The target is a protein containing a cytochrome b5 heme-binding domain, from the fungal order Eurotiales. Its site combines a helical surface, several loops and a short strand near the C-terminus.

The target sequence is: MYSKKNKAVLPYISPDQVSKRNGVDNSEIWLVIDDIVYDCTSFLSGHPGGEAVLRRFAGFDCSWQYHAIHGERRKVFANKSLEKLRVGWTEGVSNPYSKPECNPYSKPEWVE

The starting design, a minibinder of 92 residues, is: SLESLPAEELMARIAEALEAGDAERIEELKRVLLSQGLPVESFRIRAKLENGYWNVRLFRKDKEPSEDSPPLMALIQDAETGDILAFDEGNQ

Backbone model:
């Protein structure tokens, strides 16, 4: 997968090192998606999903949120922006929110 | 005022209004979102509450939701805290 290719090219970054880049005390803001570490510090103002969301996940994994909000067409554009931000690969960084279970026959309540 | 709020905050208020059953508020929020430049005259809302998270999506009325018909906007919100966990303004 993509993470295996990045392991061949990018440095390993420990979860402890990722957690230190959480935006506190003017630290950098690093996020993890699919075990790739992205330095999003200079991306905050350009993120279409808003700066607050990036800050909320600074130092954490946000993989399921990324995949849940972006359709395949949107991921093509998002992935291009993310490629420039890669700083390393990692394993074991936590996601502060549990992934919801999917029911393929569940539909949202319709409102008008 | 509602007109000064960013779109993700308006979407979060839609989730709150859904929880409260406040149909007048939902219609007010829809009017404000339309005024901010959505490329449609109207839209439908689909929302579900799953594992304590609201998933709110706005769709064109003339198309069924699908991979080929992406939402106009999407939000994931922690229903207990109000934290916005993901937002996509959609623009294509």
């Amino acid at each position: 997968m993509y993470s295996k290719k990045n392991k061949a090219v990018l440095p390993y970054i420990s979860p402890d090192q990722v957690s230190k880049r959480n935006g506190v005390d003017n630290s950098e803001i690093w996020l993890v998606i699919d075990d790739i570490v992205y330095d999003c510090t200079s991306f905050l103002s350009g993120h279409p999903g808003g700066e607050a969301v990036l800050r909320r996940f600074a130092g954490f994994d946000c993989s399921w949120q990324y995949h849940a909000i972006h359709g395949e067409r949107r991921k093509v554009f998002a992935n291009k922006s993310l490629e420039k931000l890669r700083v390393g690969w990692t394993e074991g960084v936590s996601n502060p929110y549990s992934k919801p279970e999917c029911n393929p026959y569940s539909k949202p309540e319709w409102v008008e | 005022s509602l007109e000064s709020l960013p779109a993700e905050e308006l979407m979060a208020r839609i989730a709150e209004a859904l929880e409260a059953g406040d149909a007048e508020r939902i219609e007010e929020l829809k009017r404000v979102l339309l005024s901010q430049g959505l490329p449609v005259e109207s839209f439908r809302i689909r929302a579900k509450l799953e594992n304590g998270y609201w998933n709110v999506r706005l769709f064109r009325k003339d198309k069924e939701p699908s991979e080929d018909s992406p939402p106009l906007m999407a939000l994931i919100q922690d229903a207990e805290t109000g934290d916005i966990l993901a937002f996509d303004e959609g623009n294509q």

The target's helices present Arg56, Phe57, Trp64, Ala68 and Ile69, a loop supplies Tyr97 and Pro100, and the strand runs from Glu109 to Val111. The binder meets this surface mainly through its four strands and their loops. All structures and binding effects described here are predicted, and none is measured. Each trial mutates the binder and is compared with the reference, the best design so far, which is initially the starting design.

The first trial introduces R57M+L75I+D88Y. Binder Arg57 hydrogen-bonds to the backbone of target Ala68, Leu75 grazes target Ile69, and Asp88 forms a salt bridge with target Arg74. The variant underperforms the reference by a wide margin in silico and has no reliable predicted pose. Methionine cannot donate arginine's hydrogen bond and tyrosine carries no charge, so uncompensated loss of polar contacts is a plausible cause.

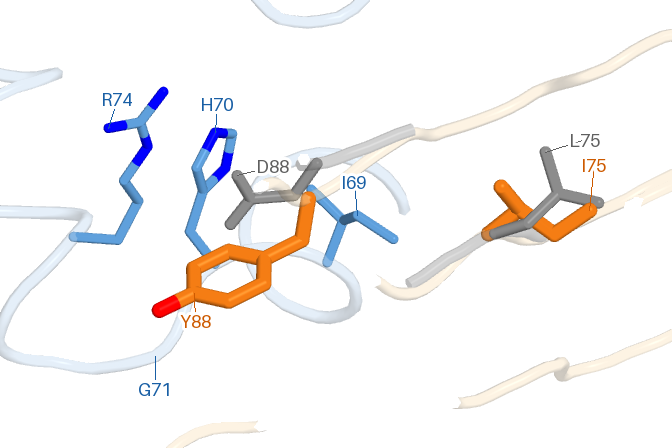
D88Y and L75I laid onto the reference pose, with old side chains in gray, new ones in orange and target Ile69, His70, Gly71 and Arg74 in blue. Dashes in these pictures mark polar contacts in a single prediction; the text goes by what most predictions agree on, which may be fewer bonds.

Y53Q+L85V alters two binder residues that meet aromatic side chains. Tyr53 lies against target Trp64, Tyr97 and Pro100 and hydrogen-bonds to the Ser98 backbone, while Leu85 touches target Phe57 and Tyr97. In silico the pair underperforms severely, leaving the binder's placement uncertain. Both replacements offer less nonpolar surface, which probably suits this patch poorly.

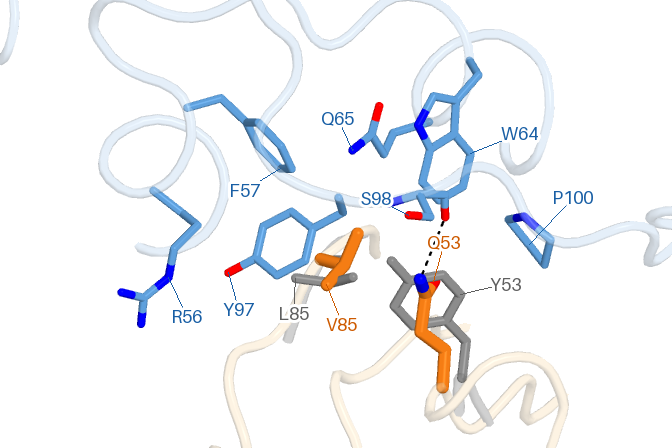
L85V and Y53Q among target Phe57, Trp64, Tyr97, Ser98 and Pro100.

Y53F+E89A changes the same tyrosine along with binder Glu89, which only brushes target Pro48. This variant also greatly underperforms in silico, and no dependable complex emerges. Phenylalanine keeps the ring but lacks the hydroxyl that bonds to target Ser98, a likelier explanation than the peripheral alanine, although the two are not separated.

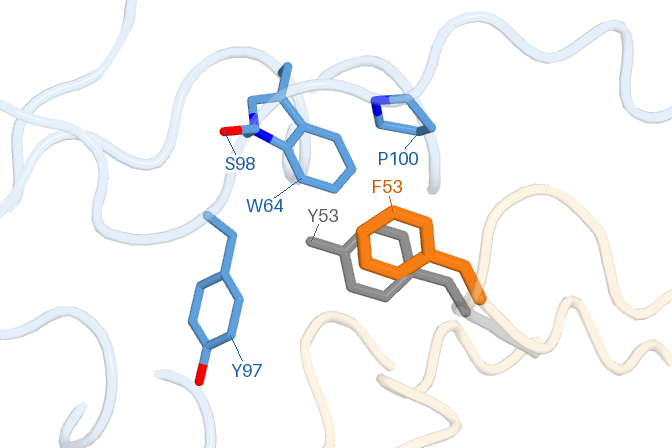
Y53F beside target Trp64, Tyr97, Ser98 and Pro100.

In I45V+K61A+I84R, binder Ile45 pairs backbone to backbone with target Val111, the Ile84 backbone bonds to target Arg56, and Lys61 has no lasting contact. The combination underperforms heavily in silico and cannot be placed with confidence. Backbone bonds can in principle survive such mutations, but an arginine at binder position 84 might repel target Arg56.

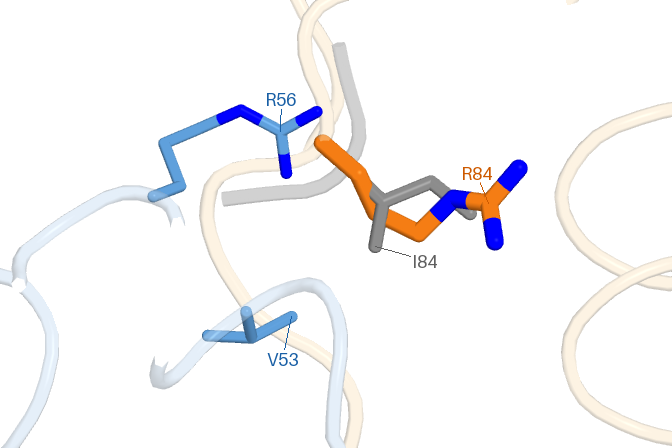
I84R laid onto the reference pose near target Val53 and Arg56.

M11L+Y53F+Q92N combines removal of the binder hydroxyl that reaches target Ser98 with mutations at Met11 and Gln92, neither of which steadily touches the target. The result underperforms by a large margin in silico, again without a trustworthy pose. Similar outcomes for Y53F with different companions suggest that the hydroxyl matters, though neither trial isolates it.

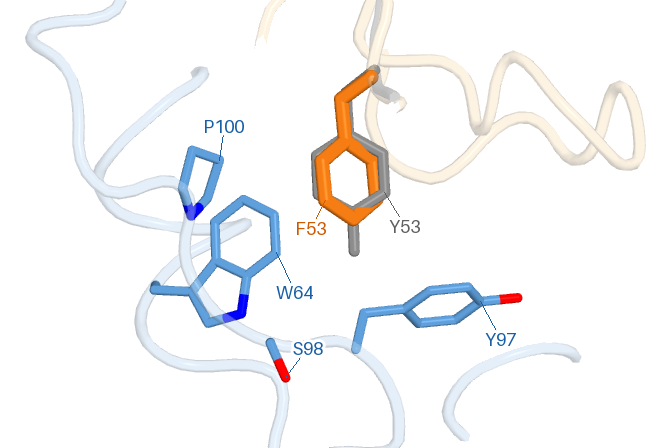
Y53F with the surrounding target residues Trp64, Tyr97, Ser98 and Pro100.

D83G+L85V replaces binder Asp83, which forms a salt bridge with target Arg56 and a hydrogen bond with target Tyr97, and shortens the leucine against target Phe57 and Tyr97. It underperforms sharply in silico, and its binding mode is unresolved. Glycine can make neither side-chain bond and may loosen the loop, while valine may add a packing penalty.

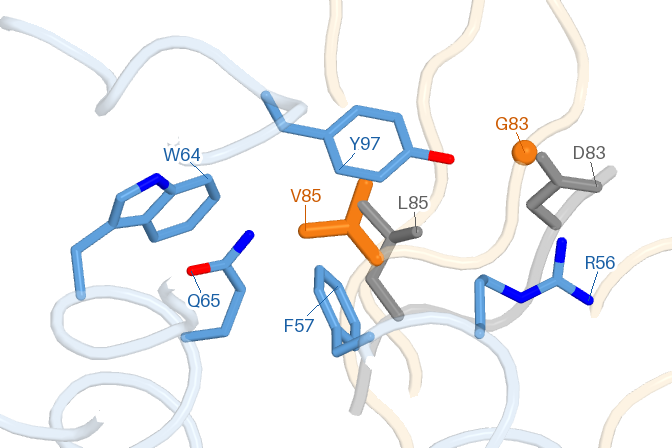
L85V and D83G near target Arg56, Phe57, Trp64 and Tyr97.

K30I+E50D+D88G affects binder Lys30, which has no stable contact, Glu50, which skims target Glu101 and Asn103, and Asp88, the partner of target Arg74. In silico this design greatly underperforms the reference. No reliable pose is available to explain why, but glycine removes the side-chain contact at position 88 without offering another and may destabilize the strand.

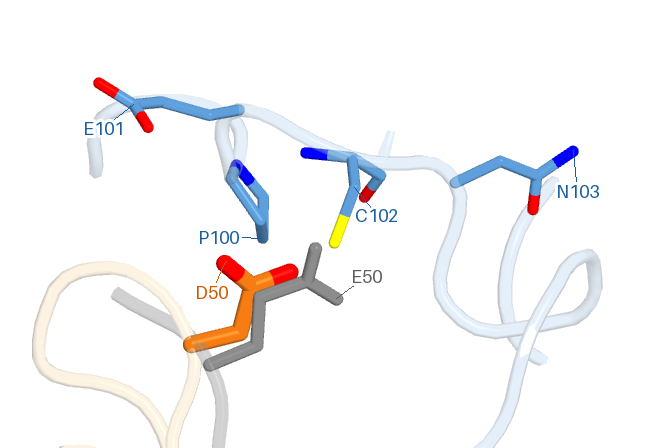
E50D beside target Pro100, Glu101, Cys102 and Asn103.

Y53Q+V56A+D83E revisits binder Tyr53 and Asp83, which share target Tyr97 as a partner, and adds Val56, which makes no persistent contact. The variant underperforms severely in silico and lacks a well-defined pose. Loss of the tyrosine is again a reasonable suspect, although the longer acid could be misaligned with target Arg56 and alanine could weaken the binder's sheet.

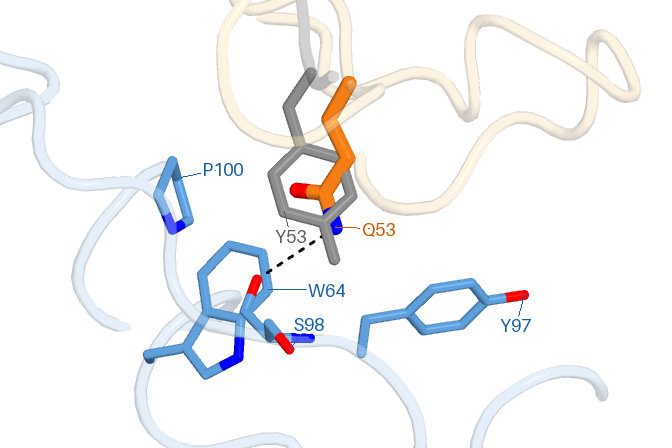
Y53Q facing target Trp64, Tyr97, Ser98 and Pro100.

K30Q+R44E pairs a mutation at the binder's noncontacting Lys30 with a charge reversal at Arg44, which rests on target Trp110. In silico the variant performs about level with the reference, which is retained. Binder Glu44 loses the tryptophan contact and only grazes target Glu112, suggesting that the arginine's packing is dispensable here.

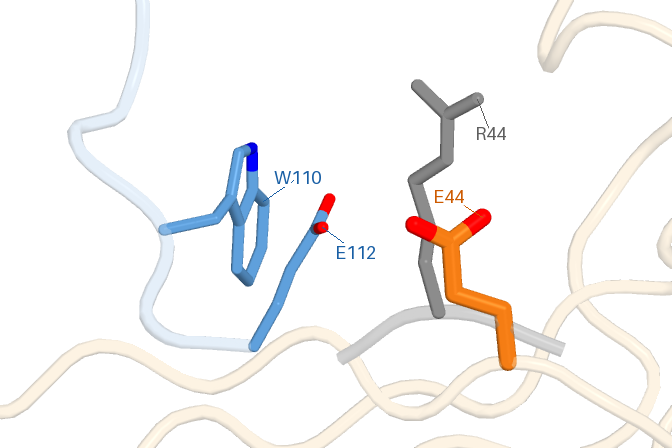
R44E near target Trp110 and Glu112.

L18K+I76M changes binder Leu18, which touches target Val111, and Ile76, which sits against target Ala68 and Ile69. The design underperforms by a wide margin in silico, with no credible placement. Lysine brings charge to a nonpolar contact, and methionine exchanges a branched, strand-favoring side chain for a flexible one, so either could be responsible.

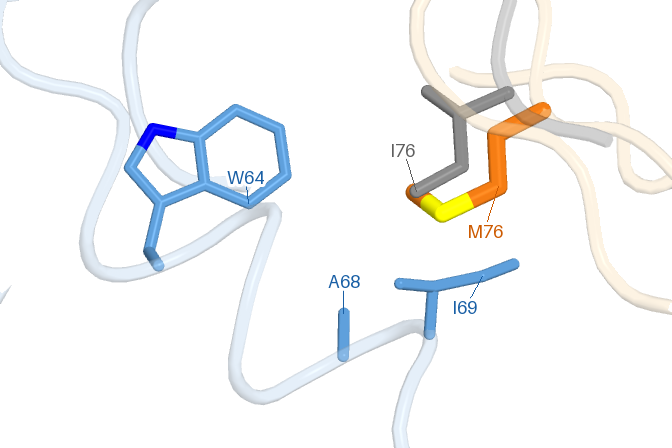
I76M beside target Trp64, Ala68 and Ile69.

L85V+D88R shortens the binder leucine on target Phe57 and Tyr97 and reverses the charge facing target Arg74. It underperforms in silico, though not drastically. Binder Val85 keeps both aromatic partners and adds target Gln65, while Arg88 gives up the salt bridge, hydrogen-bonds to the target's Ile69 backbone and touches His70. Binder Asn55 also meets target Trp110. These contacts do not readily explain the decline, although valine may fill its space less well than leucine.

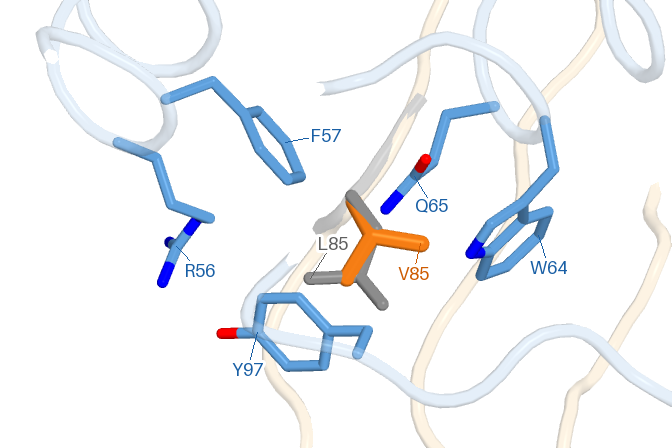
L85V among target Phe57, Trp64, Gln65 and Tyr97.

K48R+N51S+A86L involves binder Lys48, Asn51 and Ala86, which lie against target Pro108, Pro100 and Ile69, respectively. In silico it underperforms heavily, and the complex is not predicted with confidence. Leucine may be too bulky for the space that alanine occupies, but the other mutations cannot be excluded.

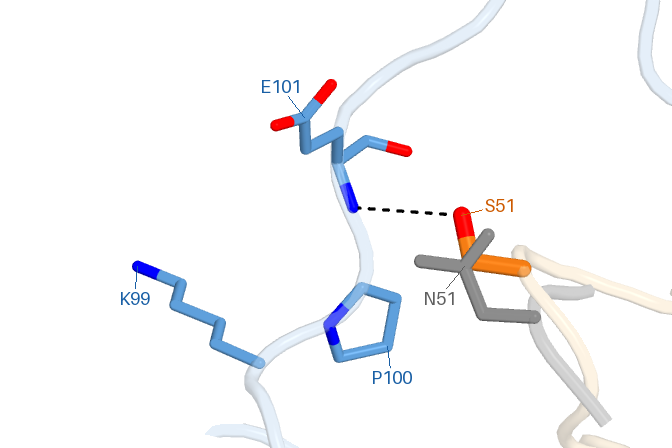
N51S near target Lys99, Pro100 and Glu101.

A47R+L75V changes binder Ala47, whose backbone pairs with that of target Glu109, and Leu75, in marginal contact with target Ile69. The variant underperforms the reference in silico and yields no dependable pose. A long arginine might disturb the strand pairing, or valine might alter the binder's own packing.

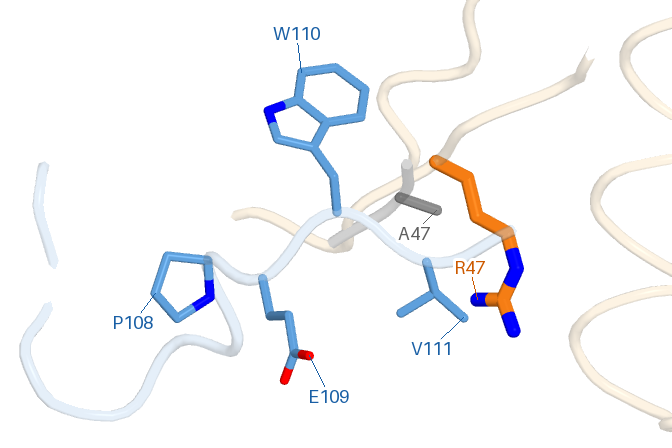
A47R alongside target Pro108, Glu109, Trp110 and Val111.

E27M+N51D+E89K changes binder Glu27, which has no steady contact, Asn51, which rests on target Pro100, and Glu89, which brushes target Pro48. This design outperforms the reference in silico and replaces it, carrying all three mutations forward. Binder Asp51 keeps the proline contact and adds a hydrogen bond to the backbone of target Glu101, whereas Met27 and Lys89 gain no partners. A carboxylate is a good acceptor for a backbone amide, making this bond a plausible but unisolated source of the gain.

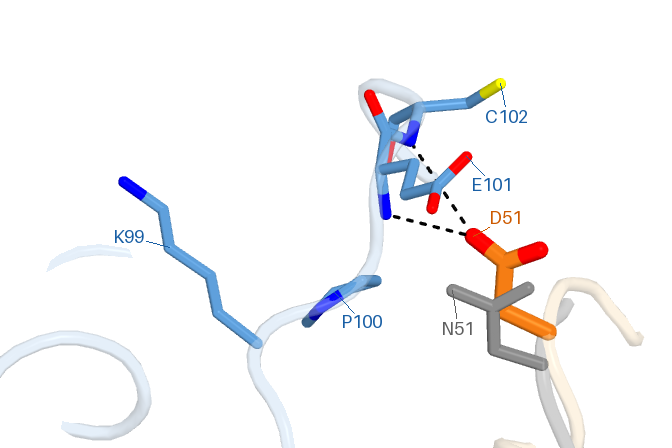
N51D beside target Lys99, Pro100, Glu101 and Cys102.

N55E+D88R mutates binder Asn55, without a regular partner in the reference, and Asp88, still paired with target Arg74. In silico the variant outperforms the reference, and both mutations are kept. Binder Arg88 lies against target Ile69 and hydrogen-bonds to its backbone, while Glu55 makes no steady contact. Elsewhere, binder Lys48 reaches target Lys107, and binder Phe59 and Pro65 meet target Trp110. The salt bridge thus appears replaceable. Because D88R also occurs in the underperforming L85V+D88R, the difference may lie in retaining Leu85, adding Glu55 or the changed background.

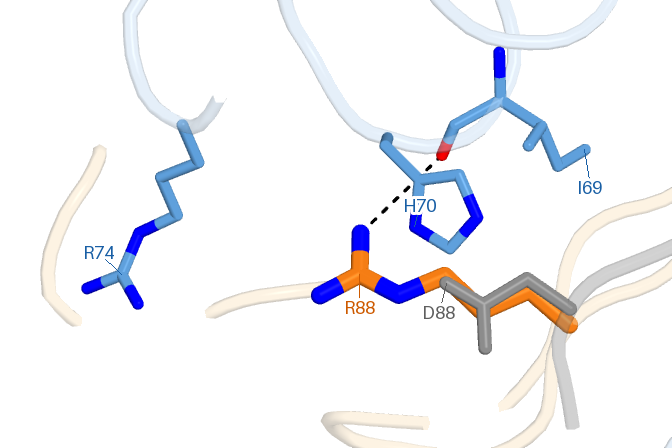
D88R near target Ile69, His70 and Arg74.

E67P+A86D alters binder Glu67, which in the current reference forms a salt bridge with target Arg73, and Ala86, which touches target Ile69. The pair greatly underperforms in silico, has no reliable pose and is discarded. Proline removes the charge and constrains the loop, while aspartate puts a charge against a hydrophobic side chain, and either could account for the loss.

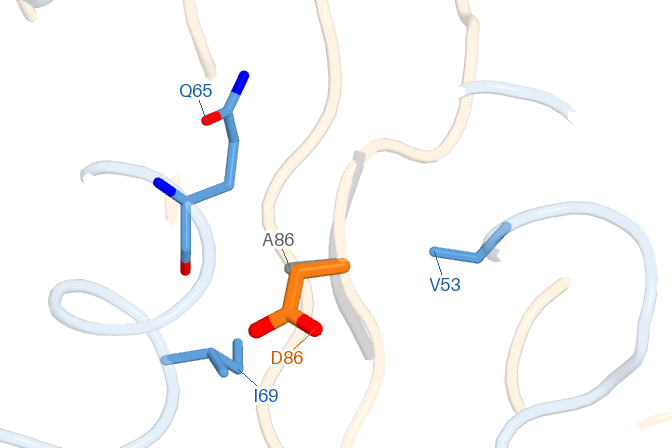
A86D laid onto the reference pose near target Val53, Gln65 and Ile69.

The best design overall therefore carries E27M+N51D+N55E+D88R+E89K. It far outperforms the starting design in silico, and its interface is predicted with confidence.

Its sequence is: SLESLPAEELMARIAEALEAGDAERIMELKRVLLSQGLPVESFRIRAKLEDGYWEVRLFRKDKEPSEDSPPLMALIQDAETGDILAFRKGNQ

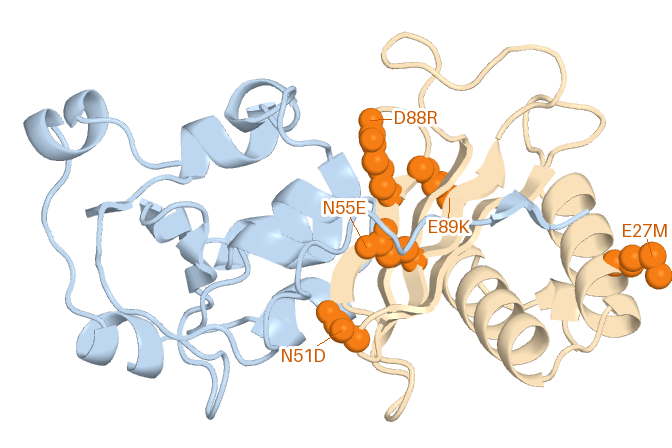
The final complex, with the target in pale blue, the binder in pale orange and side chains that differ from the start as orange spheres.

Taken together, the predictions favor a binder that pairs the backbones of positions 45 and 47 with target Val111 and Glu109, supported by Leu18 and by packing around target Trp110. They favor tyrosine at binder position 53, with its ring against target Trp64, Tyr97 and Pro100 and its hydroxyl at the Ser98 backbone. The target's helical surface is best matched by nonpolar binder residues: Leu85 at Phe57, and Ile76 with the small Ala74 and Ala86 around Ile69.

The preferred polar contacts join binder Asp83 and Glu67 to target Arg56 and Arg73, and binder Asp51, Arg57 and Arg88 to the target backbone at Glu101, Ala68 and Ile69, respectively. Binder position 44 appears tolerant. Although every mutation is tested in combination, the predictions argue against replacing Tyr53, shortening Leu85, placing glycine at 83 or 88, adding bulk at 86, or introducing charge at 18, 84 or 86.